# Designing a minibinder against a sigma-70 family RNA polymerase sigma factor

Target sequence, possibly one domain of the full sigma factor: MEDELIRMVKEAKTGNKEVLIKLIMSQKQDYYRLAYTYMKNQEDALDAMEDMILKVYENLKKLKDHASFYSWSKTILVNCCRDNLRRKNKVLLFRNVPEGSHEDVFHRIEEQMDIEEHWEKLNQKYQEVLKLRYYLDMDYESIAKLLKIPLGTVKSRIHTGLFKLKQSMGVSKG

Starting binder, 63 residues: DDDDEEGEKIFSEMLKILKEKFPDGKNDKETLLLFIAALRAYFYFLETGNKEAAIEYLSEFLS

Backbone model:
Amino acid sequence: MEDELIRMVKEAKTGNKEVLIKLIMSQKQDYYRLAYTYMKNQEDALDAMEDMILKVYENLKKLKDHASFYSWSKTILVNCCRDNLRRKNKVLLFRNVPEGSHEDVFHRIEEQMDIEEHWEKLNQKYQEVLKLRYYLDMDYESIAKLLKIPLGTVKSRIHTGLFKLKQSMGVSKG
Amino acid sequence: DDDDEEGEKIFSEMLKILKEKFPDGKNDKETLLLFIAALRAYFYFLETGNKEAAIEYLSEFLS
């Protein structure tokens, strides 16, 4: 299985577009689900996948570890999603006031701010590993490959991130 | 599952179009954009169950 992956990636690196396409198609659902988790709708998820496919093609020759093709390409996809979200956030500033929303009347900001405040206080590196682990249900090794950091760093960031959230939210340190 | 097989038929037809338009892979980026269009049609078909709508969607991307 892994030997076949390595062979296909080598063939794709020679410029064989059909093999590159086959590599991507074999995990098309995984790519889509990952992008959809970030983008929250089909069109934006497909846009991110398009960006990823083109960047994979442009950068495939740089990939040294052929066995890491899927973790490497999913890293590119996550970065594409994050870039697209940054642009979307600038365009969607008016989305902060949803149509017909009256939530400001109750100032549910206190409850929402409590959770959001604690989350926003986390360094982005903790936020990202926690999102990948618990929102996207990725295992530690997949996260490490995706983010190009050591497995130990993933473990420590998850542990520290959870600890900081628990402390912030008033959960007993036990 | 059954819809996934229909999506693969659409994808196979797009590969034929790719060979006709880019027989030598001279413009690899355009070849990948046709693949991306096929991929969009595939997921659009899975979401809607409508083959004609998926093909029309693909035609708009190719034009």

The site was a helical surface where the target's nonpolar I21, I24, M25, L46, M49, I53 and L54 lay among charged residues such as K17, E18, K28, E43, D47 and E50. The binder met it mainly through helix 2, with some help from helices 1 and 3. All structures and binding effects here were computed, and would need experiments to confirm them.

## The middle of helix 2

The first mutant, L to G at position 34 with F to Y at position 35, strengthened predicted binding. Position 34 had no steady target contact either way. The binder's F35 had rested against target I21, I24, M25 and I53, whereas Y35 kept only I21. Binder L39 picked up target M25, and binder D28 lost its hold on target K17 and Y57. These contacts did not explain the gain, but both changes were carried forward.

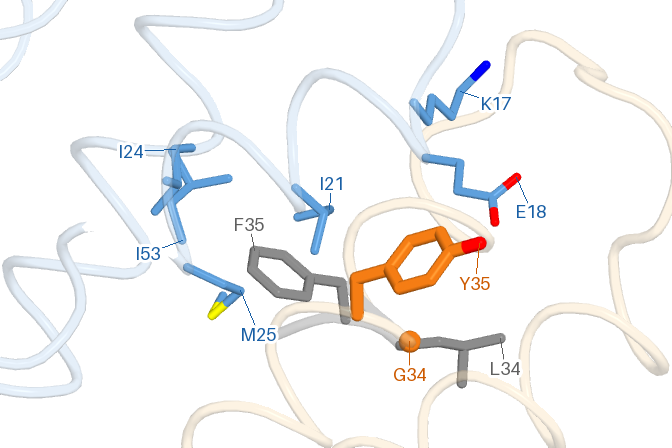
F to Y at position 35 and L to G at position 34 near target I21, I24, M25 and I53, with old side chains gray, new ones orange and target residues blue. The close-ups each come from a single predicted structure, whose polar contacts are dashed; the text goes by what most predictions agree on, which may be fewer bonds.

With L to F at position 39, modelled binding outperformed the best design so far. Leucine had touched target M25, K28 and M49. Phenylalanine gave up K28 but added L46, E50 and I53, so the larger ring probably filled this mostly nonpolar patch better. Binder L15 also met target E18, and binder D28 regained its salt bridge to target K17. F39 was kept.

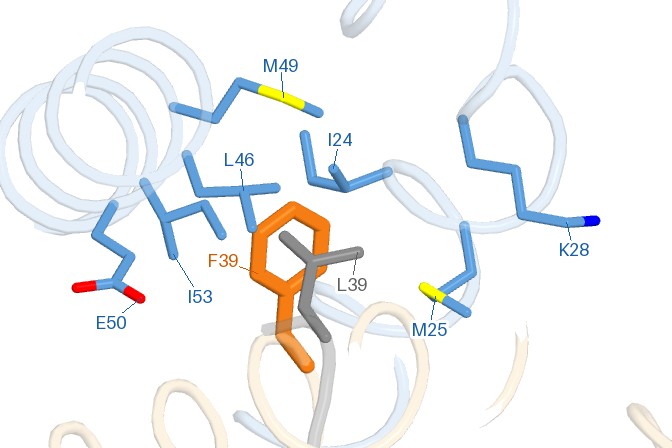
L to F at position 39, with target M25, K28, L46, M49, E50 and I53.

For F to R at position 43, predicted binding went down sharply. The ring had lain against target Y32 and L46, and arginine held only Y32. The binder shifted, and helix 1 lost contacts with target I21 and E18. A flexible, charged chain was apparently a poor substitute for a flat nonpolar face, so F43 stayed.

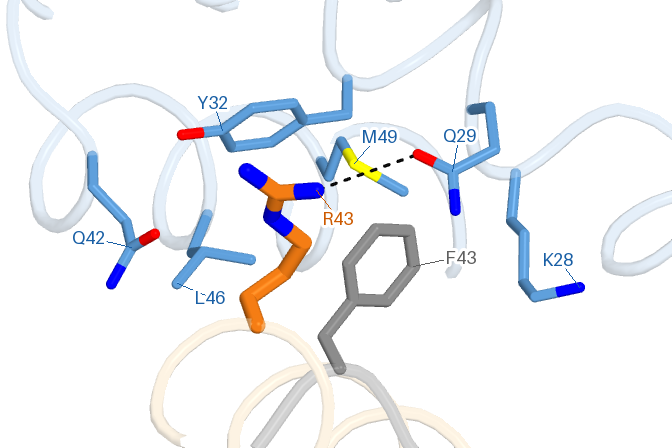
F to R at position 43, with target K28, Y32 and L46.

## Along helix 2 and its flanks

The next mutant combined L to K at position 33, Y to F at position 35 and S to K at position 59, and the prediction was a large loss of affinity. Binder L33 had grazed target L54, Y35 by now lay against target K17, E18 and I21, and S59 in helix 3 had no steady contact. The mutant could not be placed reliably, leaving the cause unresolved, and it was dropped.

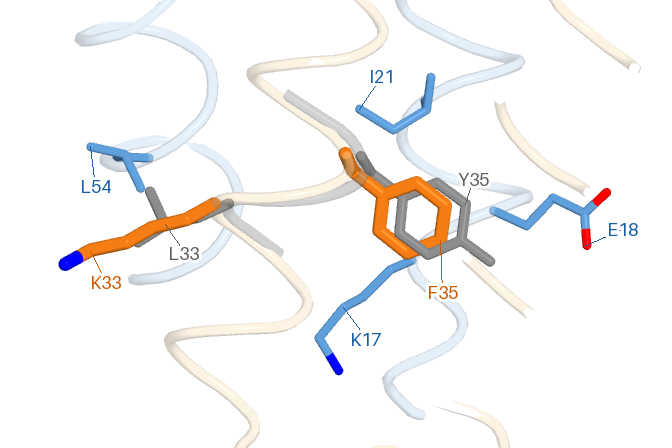
Y to F at position 35 and L to K at position 33, with target K17, E18, I21 and L54.

Changing D to W at position 28 greatly weakened computed binding. The aspartate had formed a salt bridge with target K17 and a hydrogen bond with target Y57. No dependable pose emerged with tryptophan, which lacks the charge and may have been too bulky for this end of helix 2. D28 stayed.

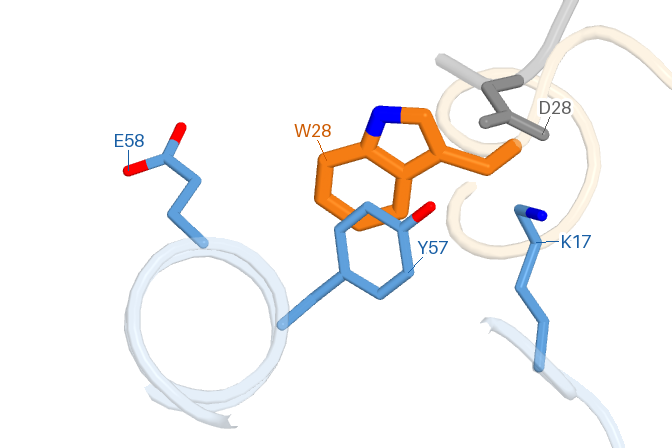
D to W at position 28, laid onto the earlier pose, with target K17 and Y57.

The mutant with F to W at position 39 fell far short of the best design so far in predicted binding. F39 had nestled among target M25, L46, M49, E50 and I53, while W39 gave no trustworthy complex. Since phenylalanine had beaten leucine, the likely reading was a pocket with room for one ring but not two fused rings. F39 stayed.

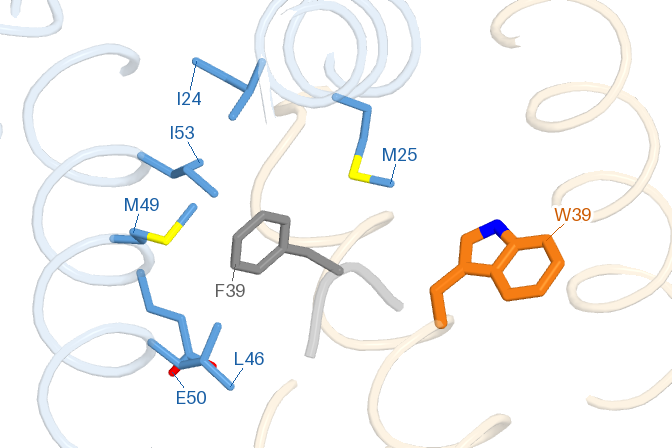
F to W at position 39, laid onto the earlier pose, with target M25, L46, M49 and I53.

With F to M at position 11 and F to N at position 43, expected binding went down steeply. Binder F11, in helix 1, had covered target I21 and M25, and F43 had covered target Y32 and L46. The mutant found no convincing pose and was set aside. Losing two rings probably cost nonpolar packing, though their shares could not be separated.

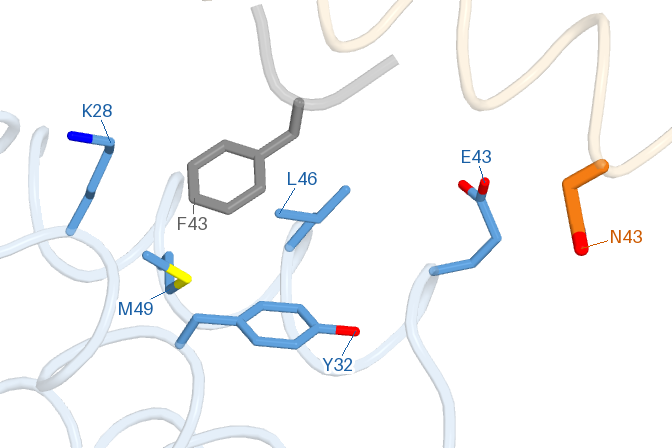
F to N at position 43, laid onto the earlier pose, with target Y32 and L46.

For Y to W at position 42 plus F to H at position 43, the computed outcome was a large loss of affinity. Binder Y42 had leaned on target M25 and K28, beside F43 on target Y32 and L46. The new pose was uncertain. Extra bulk at 42 or a smaller, more polar ring at 43 could have been responsible, and neither was kept.

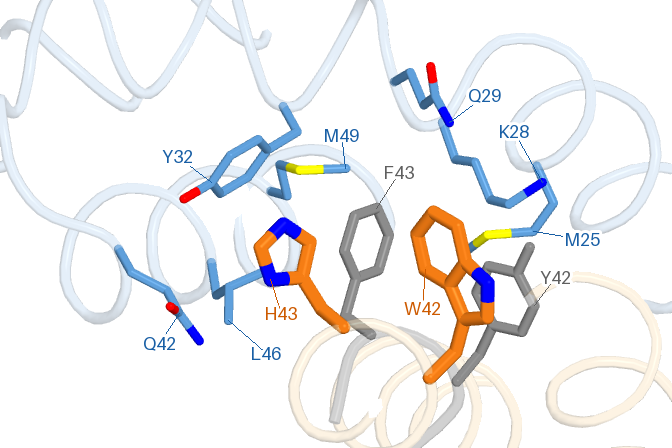
F to H at position 43 and Y to W at position 42, with target M25, K28, Y32 and L46.

Pairing L to F at position 33 with I to L at position 36 weakened predicted binding severely. Position 33 lost its faint touch on target L54, while L36 reached the same target residues as I36: E50, I53 and L54. Such small differences did not account for the drop, and the pair was discarded.

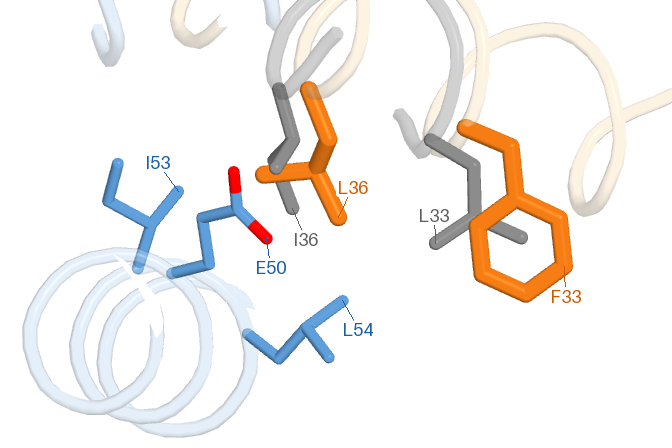
I to L at position 36 and L to F at position 33, with target E50, I53 and L54.

The mutant with D to Y at position 28 and E to K at position 47 badly underperformed the best design so far in modelled binding. Binder D28 had engaged target K17 and Y57, whereas binder E47 only brushed target Q42. No reliable pose remained, and both changes were dropped. This echoed tryptophan at 28, though the charge reversal at 47 may have contributed.

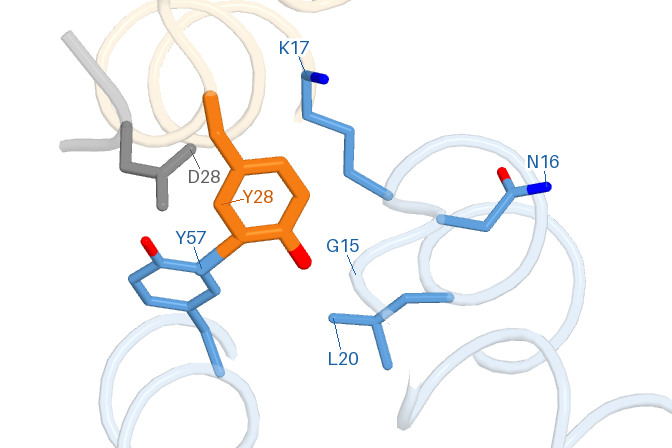
D to Y at position 28, with target K17 and Y57.

For R to Y at position 40 together with Y to R at position 42, predicted binding went far down. Binder R40 had bridged to target D47 and E50 and lain along L46, while Y42 had covered target M25 and K28. The mutant, which was not kept, had no credible pose. Plausibly, it suffered from moving a positive charge away from acids and toward a lysine.

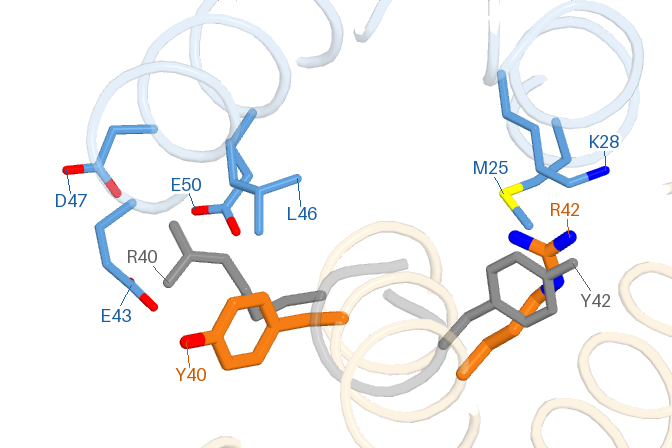
R to Y at position 40 and Y to R at position 42, laid onto the earlier pose, with target M25, K28, D47 and E50.

## Helix 1 and the charged rim

Next came L to V at position 15, K to R at position 19 and F to W at position 43, with a predicted gain of affinity. Binder V15 kept target E18 but let go of K22. R19 preserved the salt bridge to target E18, although it sat near the like-charged K22. W43 held target Y32 and L46 and added K28, while binder F39 lost target L46. The broader ring may have helped, but it was not tested alone. All three changes were carried forward.

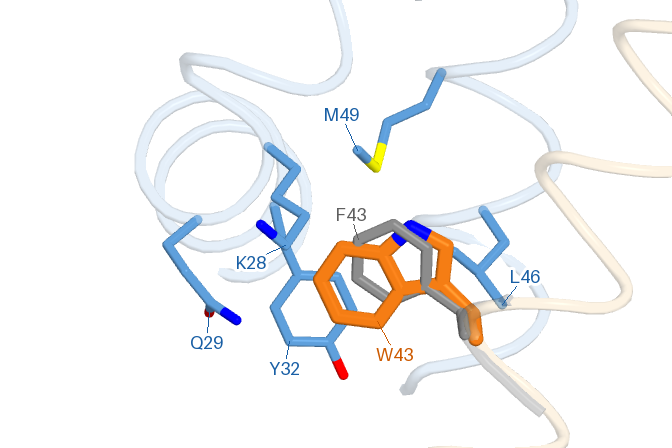
F to W at position 43, with target K28, Y32 and L46.

Changing R to L at position 19 greatly weakened predicted binding. Leucine only skimmed target E18, where arginine had formed a salt bridge. That pairing apparently mattered more than any repulsion from target K22, so R19 stayed.

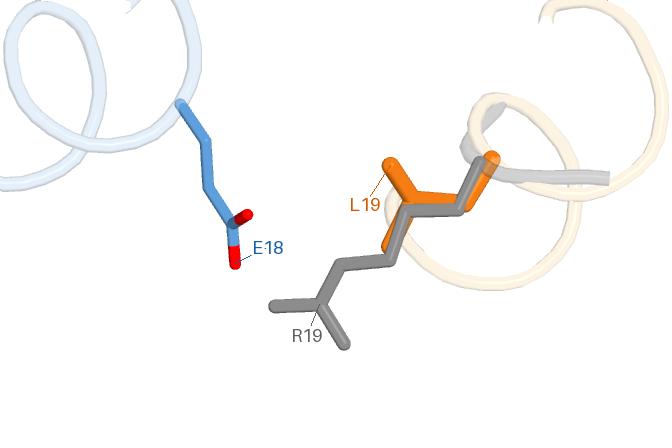
R to L at position 19, with the old binder laid onto the new pose beside target E18.

With V to K at position 15, computed binding trailed the best design so far by a wide margin. Lysine kept valine's packing on target E18 and even added a salt bridge to it, so the contacts did not explain the loss. V15 stayed.

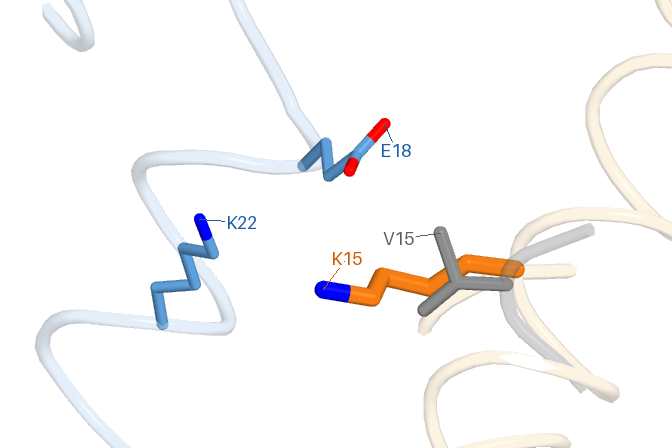
V to K at position 15, with target E18 and K22.

For R to E at position 40, expected binding went down heavily. Arginine had been bridging target E43, D47 and E50. Glutamate gave no reliable pose, probably because it set a negative charge against three others. R40 stayed.

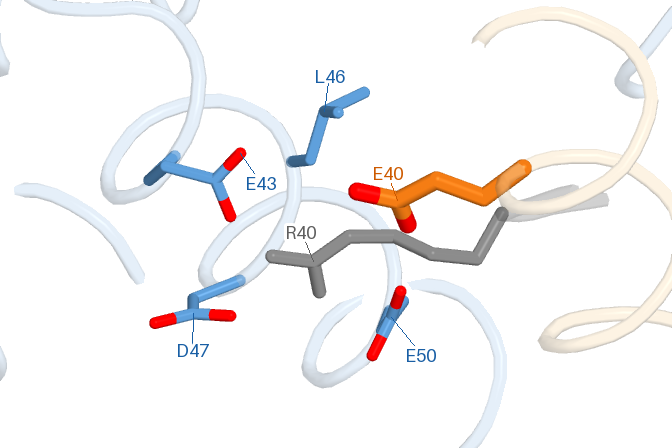
R to E at position 40, laid onto the earlier pose, with target E43, D47 and E50.

For S to E at position 12 with L to Y at position 33, the prediction was a gain of affinity. Position 12 made no steady target contact before or after, but Y33 settled against target L54, which leucine had hardly reached. That packing may have helped, although phenylalanine had not achieved it in its own double mutant, and an indirect effect of E12 remained possible. Both changes were kept.

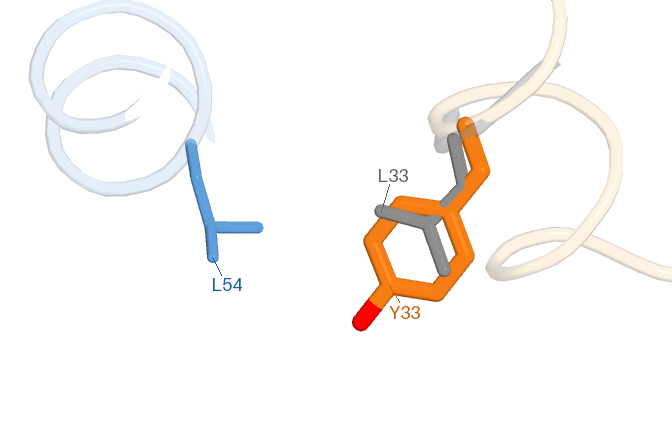
L to Y at position 33, with target L54.

## The whole interface

That last mutant was the best overall, with a confidently modelled interface and far better predicted binding than the start.

Final binder: DDDDEEGEKIFEEMVKILREKFPDGKNDKETLYGYIAAFRAYWYFLETGNKEAAIEYLSEFLS

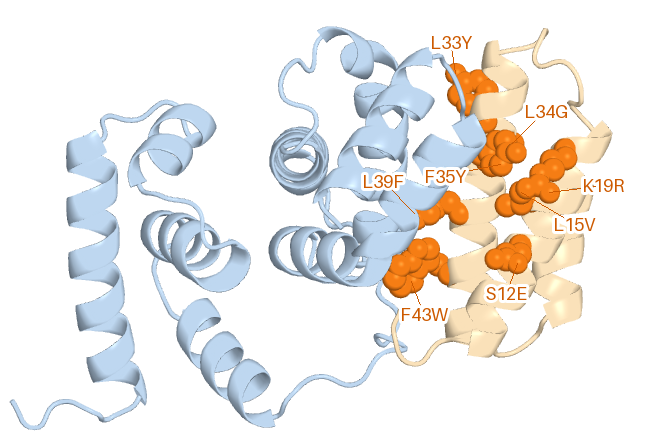
The final complex, with the target pale blue, the binder pale orange and side chains that differ from the start as orange spheres.

The predictions favored a nonpolar, largely aromatic face on helix 2. Binder position 39 did best with phenylalanine, finally against target I24, M25, M49 and I53. Position 43 suited a large aromatic, F or W, against target Y32 and L46. Binder F11, L32, Y33, Y35, I36 and Y42 completed the packing, though none was tested alone.

Around that face, the predictions favored complementary charges: arginine at binder position 40 for target E43, D47 and E50, a basic residue at 19 for target E18, and aspartate at 28 for target K17. They argued against tryptophan at 39, polar replacements at 43, large rings at 28, an acid at 40, leucine at 19, and lysine at 15 despite its extra salt bridge.